The target is a YbaK/aminoacyl-tRNA synthetase-associated domain-containing protein from Mycobacteriaceae.

Target sequence: MNELHERVRRHLETAAVVYTAHDHAALPAPVSSPADFAAMLGYPVDRIMKTLICRVRSTRELVAVTCPVDIRVDFKRVASELDCGRIEVASTEQLETATGYPRLGVSPLGLDDSITVAIARQSFTYDTVLVGGGATRVEVELAPHDLQRITGAVPVDLG

Starting minibinder sequence: DEDWENEEYYEADREWANEFAEKYKNLPLEEFKQVVWYETGGLDFYFFDYLVKKKLELKEKAQ

A model of the two together, with the target as the first chain:
């Protein structure tokens, strides 16, 4: 049984956000790809989000970029939307030290306030989106407006 | 041609992916994909695609 990271669960519950946890182990049939996962839920792929921890090169500040799993992040576009200068994927050490999450389970939830959260604007076309649960093999489904409210997420246009 | 940061994942993910693809290089592609899913639960299409491409490269060189 895969459970949400305690900080993710606490963030959601303290804010009284309605959410659903999706444990990969509870899926009714085998999955052989991320697309199969989306199809099994009956969701389009771009309703499912990944979160990359990035570093602003000039300031060393961290940004969590939450976007559809099926896109390649345009780091120049994100930096322009945030007006923050050049960004790059954070080192493994920096990610783990700053978040306490495993790389394959990064969540935009439960992060230190110093980490700016950016979210793909297209997320708001859905009633709910899925984001990482702070642990491997578990996702959390919630309304994008709730996600924005409790993280302060900055909407960014990624196309 | 790569964007200045878009082709980069965490370095540990690349190292892991190379080792994983080598370990399972002889599996049929669909079985390889299932093992990747069960071992990682990873949903990032770009990372998944990297693994699949690496696996195919290793099989091609082994022939």
């Amino acid at each position: 049984m895969n459970e949400l990271h305690e900080r993710v669960r606490r963030h959601l519950e303290t804010a009284a956000v309605v959410y659903t946890a999706h444990d990969h182990a509870a899926l009714p049939a085998p999955v052989s790809s991320p697309a199969d996962f989306a199809a099994m839920l009956g969701y389009p792929v771009d309703r499912i989000m990944k979160t990359l921890i990035c570093r602003v090169r000039s300031t060393r500040e961290l940004v969590a970029v939450t976007c559809p799993v099926d896109i390649r992040v345009d780091f120049k576009r994100v930096a322009s939307e945030l007006d923050c200068g050049r960004i790059e994927v954070a080192s493994t050490e920096q990610l783990e030290t700053a978040t306490g999450y495993p790389r394959l389970g990064v969540s935009p939830l439960g992060l230190d306030d110093s980490i700016t959260v950016a979210i793909a604007r297209q997320s708001f076309t859905y009633d709910t989106v899925l984001v990482g649960g702070g642990a491997t093999r578990v996702e959390v489904e919630l309304a994008p407006h709730d996600l924005q409210r409790i993280t302060g997420a900055v909407p960014v246009d990624l196309g | 041609d790569e964007d200045w940061e878009n082709e980069e994942y965490y370095e540990a993910d690349r190292e892991w992916a190379n080792e994983f693809a080598e370990k399972y290089k002889n599996l049929p592609l669909e079985e390889f994909k299932q093992v990747v899913w069960y071992e990682t639960g990873g949903l990032d299409f770009y990372f998944f695609d990297y693994l699949v491409k690496k696996k195919l490269e290793l099989k091609e060189k082994a022939q």

Every structure and binding outcome described here is a computational prediction, not a measurement.

The first candidate, T40→M/D44→K, is predicted to bind more weakly than the starting binder, which remains the working design. Originally, binder T40 in helix 3 rests against target L104, and binder D44 in the following loop forms a salt bridge with target K50. The candidate cannot be placed reliably, but a lysine at 44 would presumably turn that attraction into repulsion.

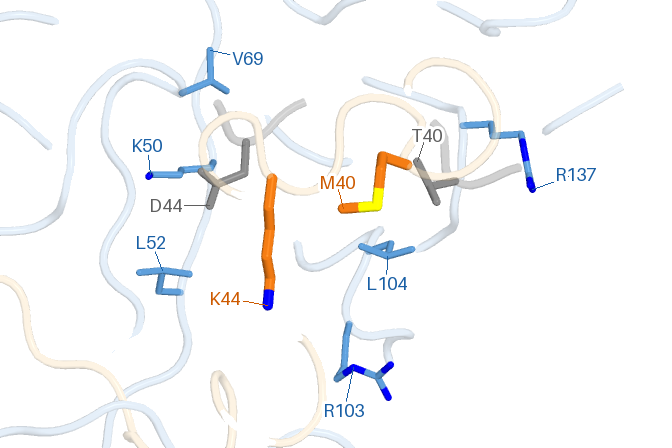
T40→M/D44→K laid onto the working design's pose, with old side chains in gray, new ones in orange and target residues, including K50 and L104, in blue. In every panel, a dashed line is a polar contact in that particular model; the text follows the consensus of the predictions, so the two can differ.

With Q34→S/T40→R, predicted affinity decreases, and the changes are dropped. Binder Q34 and T40, both in helix 3, lie against target S32 and L104, respectively. The new contacts are uncertain, though both replacements tried at 40 are long and may crowd a site suited to threonine.

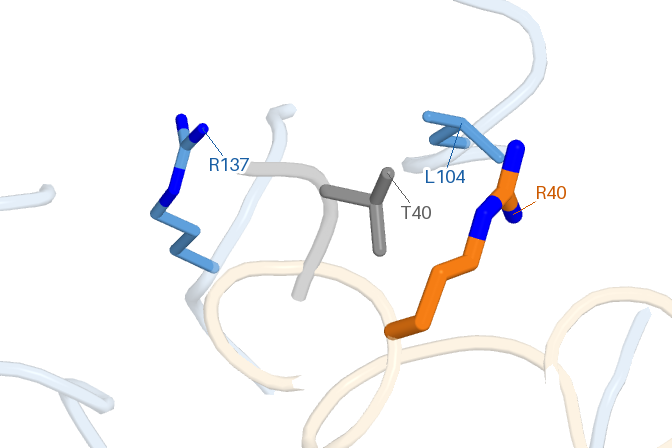
T40→R overlaid on the working design's pose, beside target L104 and R137.

E39→L/G41→T ranks lower and is not kept. In the working design, binder E39 in helix 3 makes a backbone hydrogen bond to target R137, while loop residue G41 grazes target H24 and R137. No dependable pose emerges for the candidate; glycine may allow a turn that threonine strains.

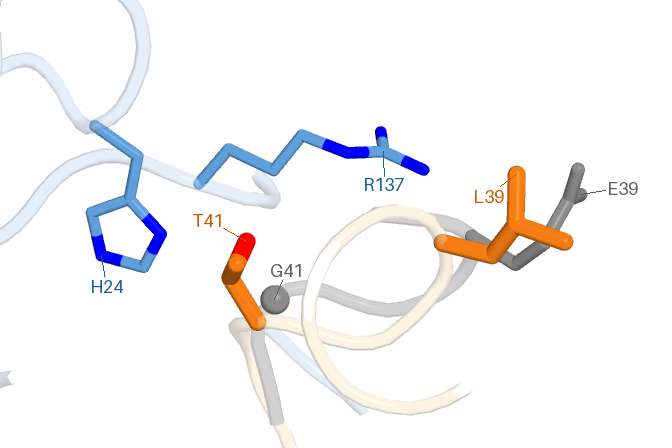
E39→L/G41→T superimposed on the working design's pose, with target H24 and R137.

The modelled interaction gets much weaker with E7→D/Y46→R/F48→L, which is set aside. Binder E7, in a loop, has no stable partner, but in helix 4, Y46 lies against target R72 and F48 covers target S32, S33 and P34. Losing aromatic surface is a plausible cause, although the candidate's placement is too uncertain to show it.

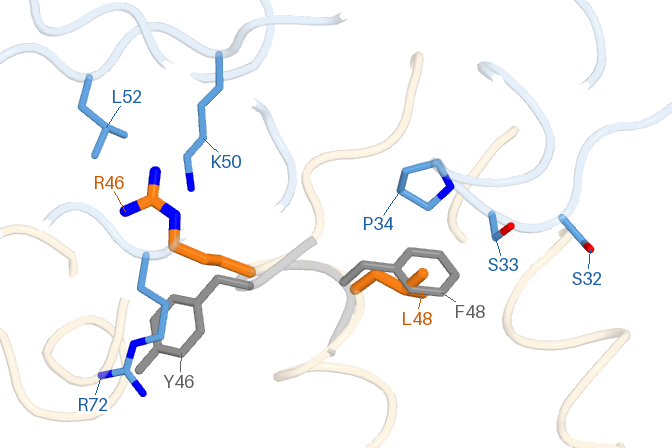
Y46→R/F48→L laid onto the working design's pose, near target S32, S33, P34 and R72.

W37→F/F45→V is predicted to bind more tightly and becomes the working design. In helix 3, binder F37 keeps the tryptophan's contacts with target H24, V31 and F37 and adds target L27. In helix 4, binder V45 gives up target A35 and V45 but still meets target P34, V69 and D70, retaining the backbone-to-backbone hydrogen bond with V69. Binder Q34 also gains a contact with target P30 and a hydrogen bond to target S32. The smaller side chains may let the helices settle more closely, though neither change is tested alone.

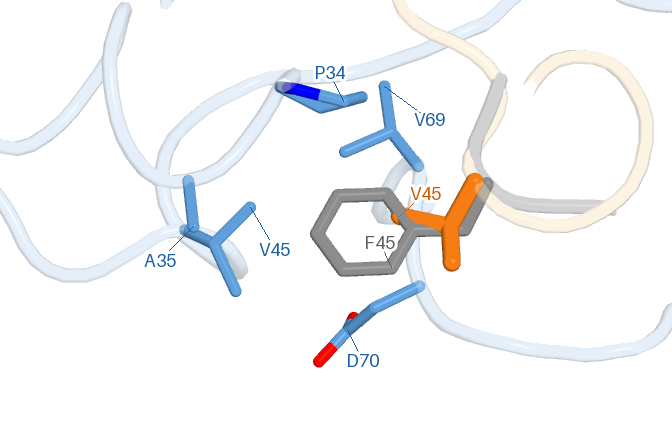
F45→V among target P34, A35, V45, V69 and D70.

For K33→P/Y38→F/D44→S, predicted affinity decreases sharply, so the working design stands. Before the changes, binder K33 touches target S32, binder Y38 makes a backbone hydrogen bond to target R137, and binder D44 pairs with target K50. The new arrangement is unresolved, but proline could distort helix 3, and serine cannot supply the salt bridge.

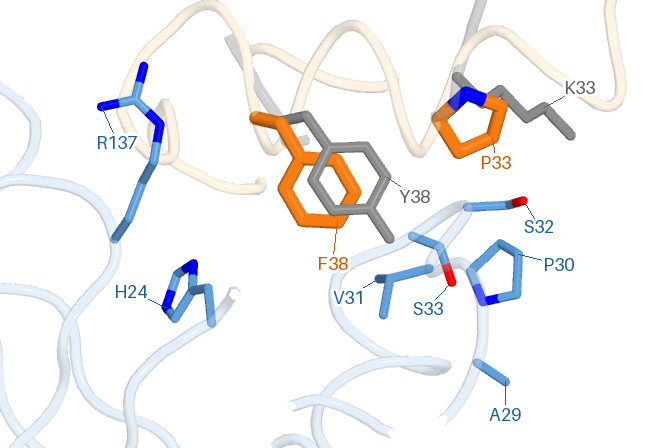
K33→P/Y38→F overlaid on the working design's pose, with target residues including S32 and R137.

E8→Q/Y46→L ranks about the same and is not adopted. Binder loop residue E8 has no lasting contact, whereas Q8 meets target R72, V73 and F75 and hydrogen-bonds to the V73 backbone. Binder L46 keeps the tyrosine's contact with target R72 but loses target I71. The gain and loss may offset each other, or both may be small.

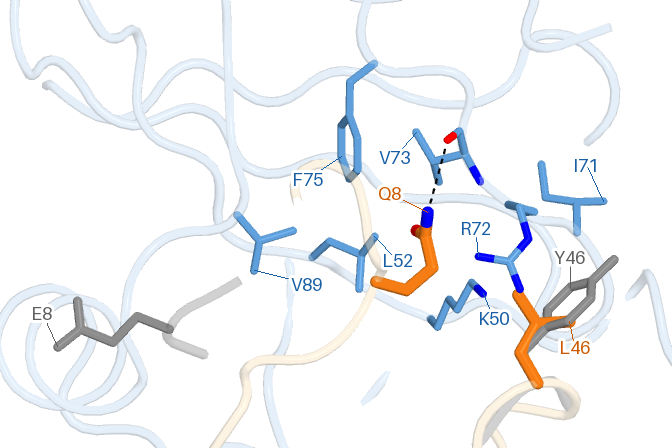
E8→Q/Y46→L near target I71, R72, V73 and F75, with the earlier binder laid onto the candidate's pose.

Y9→F/D13→E/F37→W is predicted to bind much more weakly and is discarded. Binder loop residue 9 adds target L52 and F75 to its contact with V89. In helix 2, binder E13 preserves the salt bridge to target R103 but no longer nestles against it as aspartate does. Restoring binder W37 trades target L27 for S33, and binder Q34 loses target P30. A poorer fit at 13 or 37 may outweigh the added contacts.

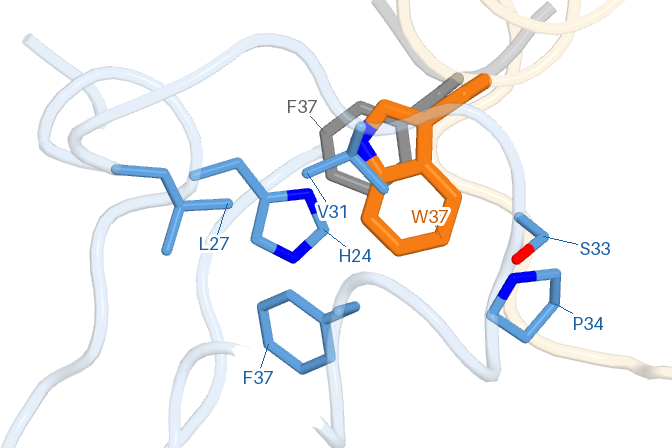
F37→W beside target H24, L27, V31, S33 and F37.

D13→S/F48→M ranks far lower, leaving the working design unchanged. Binder S13 loses both the salt bridge and the close contact with target R103. Binder M48 only brushes target S32, where the ring spanned S32, S33 and P34. Hydrogen bonds from binder Q34 and E39 also disappear, and binder E30 approaches the like-charged target D36. New contacts from binder W16 and Y38 to target L104 and R137, respectively, apparently do not compensate.

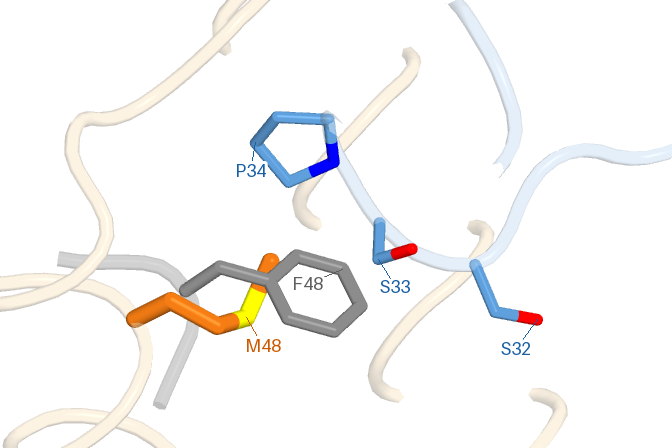
F48→M alongside target S32, S33 and P34.

With L43→K/F48→Q, the modelled interaction gets much weaker, and neither change is retained. Binder loop residue L43 sits among target H24, P34, F37, I48 and E139. The candidate has no trustworthy pose, but burying lysine in this largely nonpolar pocket is probably costly despite the nearby glutamate. Glutamine at 48 also lacks a ring to lay against target P34.

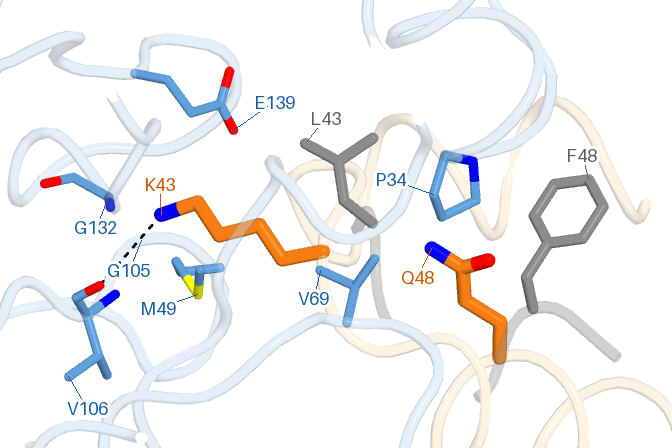
L43→K/F48→Q with target residues including P34, V69 and E139.

Predicted affinity increases with E8→Q/A12→D/Y38→K, which becomes the working design. Two previously unengaged binder loop positions now reach the target: Q8 meets target R72, V73 and F75, hydrogen-bonding to the V73 backbone, and D12 hydrogen-bonds to target T92. Binder N6 gains a backbone hydrogen bond to target R72, while binder Y10 bonds to the backbone of target I53 and touches target L95. This broader attachment plausibly outweighs the backbone hydrogen bond to target R137 lost at binder position 38.

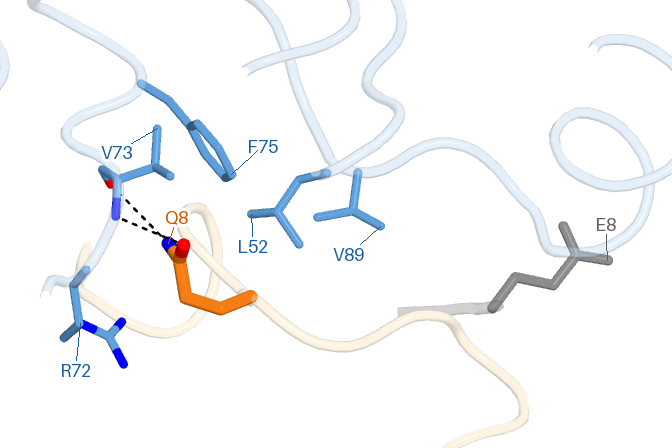
E8→Q near target R72, V73 and F75, with the earlier binder laid onto the candidate's pose.

E11→H/D44→V is predicted to bind far more weakly and is not carried forward. Binder loop residue 11 loses its contact with target S91. Binder V44 still lies against target K50 but cannot form the salt bridge, suggesting that this lysine needs an opposite charge as well as a close neighbour.

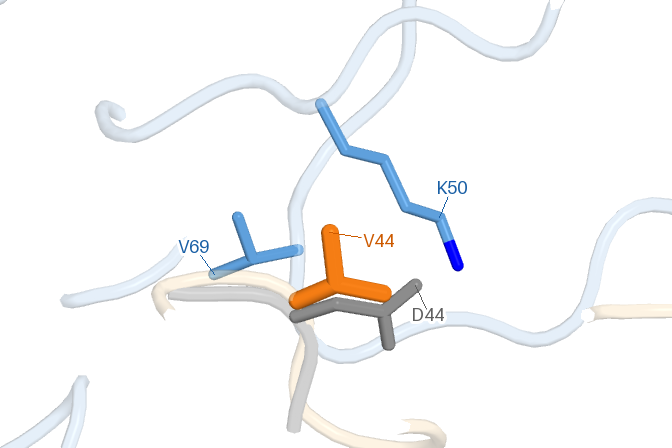
D44→V next to target K50 and V69.

G41→W/Y46→Q/F48→H ranks much lower and is dropped. Binder W41 presses against target T136 and R137, where glycine made little contact, but binder Q46 loses target I71, and binder H48 keeps only target P34. Binder F37 also exchanges target H24 and L27 for S33. The bulky tryptophan may shift helix 3, while histidine covers less surface than phenylalanine.

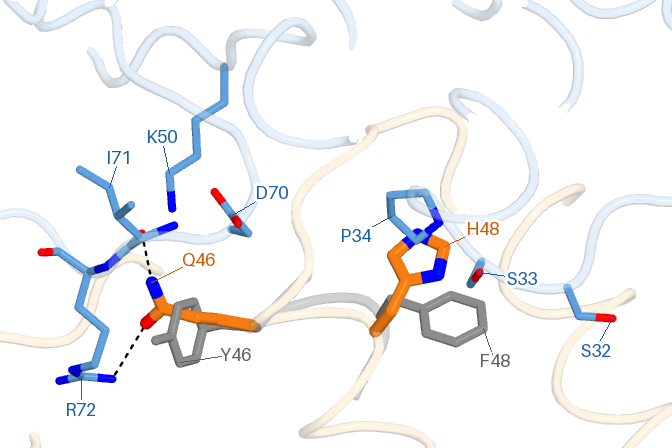
Y46→Q/F48→H with target S32, S33, P34, I71 and R72.

The modelled interaction gets weaker with E5→D/E30→V/D44→S, so the working design is retained. In helix 1, binder D5 makes only glancing contacts with target F75 and R86, where E5 had no stable partner. In helix 3, binder V30 loses the glutamate's hydrogen bond to target S32. Binder S44 merely skims target K50, again pointing to the missing salt bridge as a likely cost.

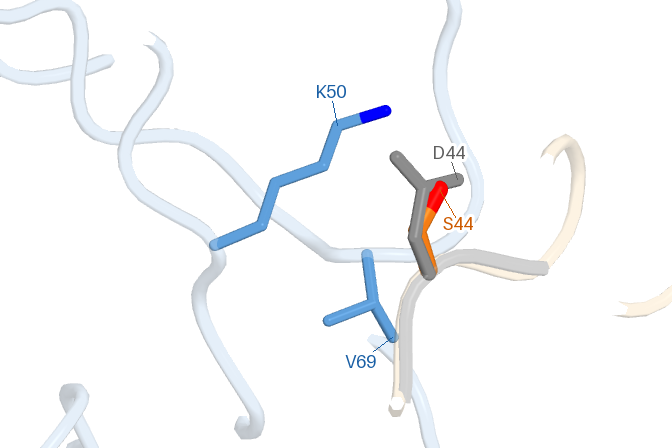
D44→S beside target K50 and V69.

N6→E/Q8→N/W16→L leaves predicted affinity essentially unchanged and is not taken up. Binder E6 in helix 1 keeps the backbone hydrogen bond to target R72, which needs no particular side chain. Binder N8 reproduces the glutamine's contacts, including the bond to target V73, so either amide appears to serve. Binder residue 16 in helix 2 remains at the fringe, near target L104.

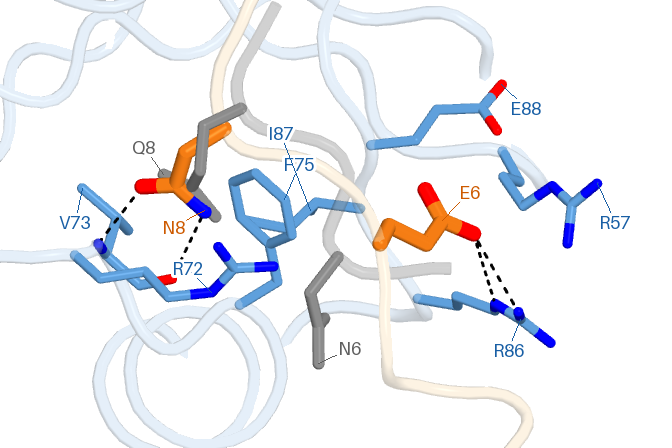
N6→E/Q8→N with target residues including R72, V73 and F75.

Y9→F/Y46→L is predicted to bind more tightly and becomes the working design. Binder F9, like the tyrosine it replaces, only grazes target V89, and binder L46 keeps target R72 while losing I71. Binder K38 gains a backbone hydrogen bond to target R137, but binder D12 lets go of target T92. These contacts do not readily explain the improvement.

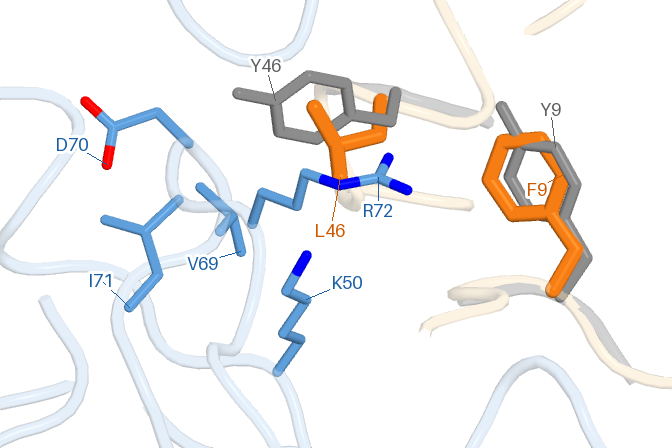
Y9→F/Y46→L with target K50, V69, D70, I71 and R72.

This candidate is the best overall. It carries E8→Q/Y9→F/A12→D/W37→F/Y38→K/F45→V/Y46→L, ranks far higher than the starting binder and has a confidently predicted interface.

Final sequence: DEDWENEQFYEDDREWANEFAEKYKNLPLEEFKQVVFKETGGLDVLFFDYLVKKKLELKEKAQ

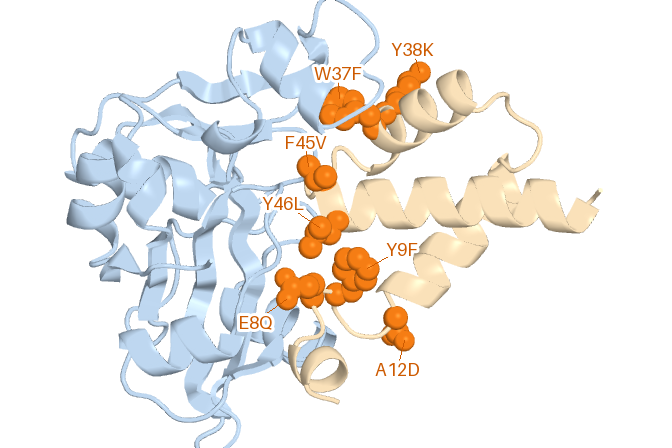
The whole final complex, with the target in pale blue, the binder in pale orange and side chains that differ from the start as orange spheres.

Because every candidate combines changes, preferences at single positions are inferences. The predictions favor a nonpolar centre on the binder: F37 against target H24, L27, V31 and F37; L43 against target P34, F37 and I48; a compact V45 whose backbone pairs with target V69; and F48 across target S32, S33 and P34. Around it, they favor aspartates at binder positions 44 and 13, paired with target K50 and R103, respectively. Hydrogen bonds extend the interface, from an amide at binder position 8 to target V73, binder Y10 to target I53, binder E30 and Q34 to target S32, and the binder backbone at 38 and 39 to target R137. Leucine suffices at binder position 46, beside target R72.

The predictions argue most consistently against replacing binder F48 or removing the negative charge at 44, since every candidate doing either ranks lower. More tentatively, they disfavor replacing binder D13, placing long side chains at 40, enlarging G41, putting lysine at 43 or introducing proline into helix 3.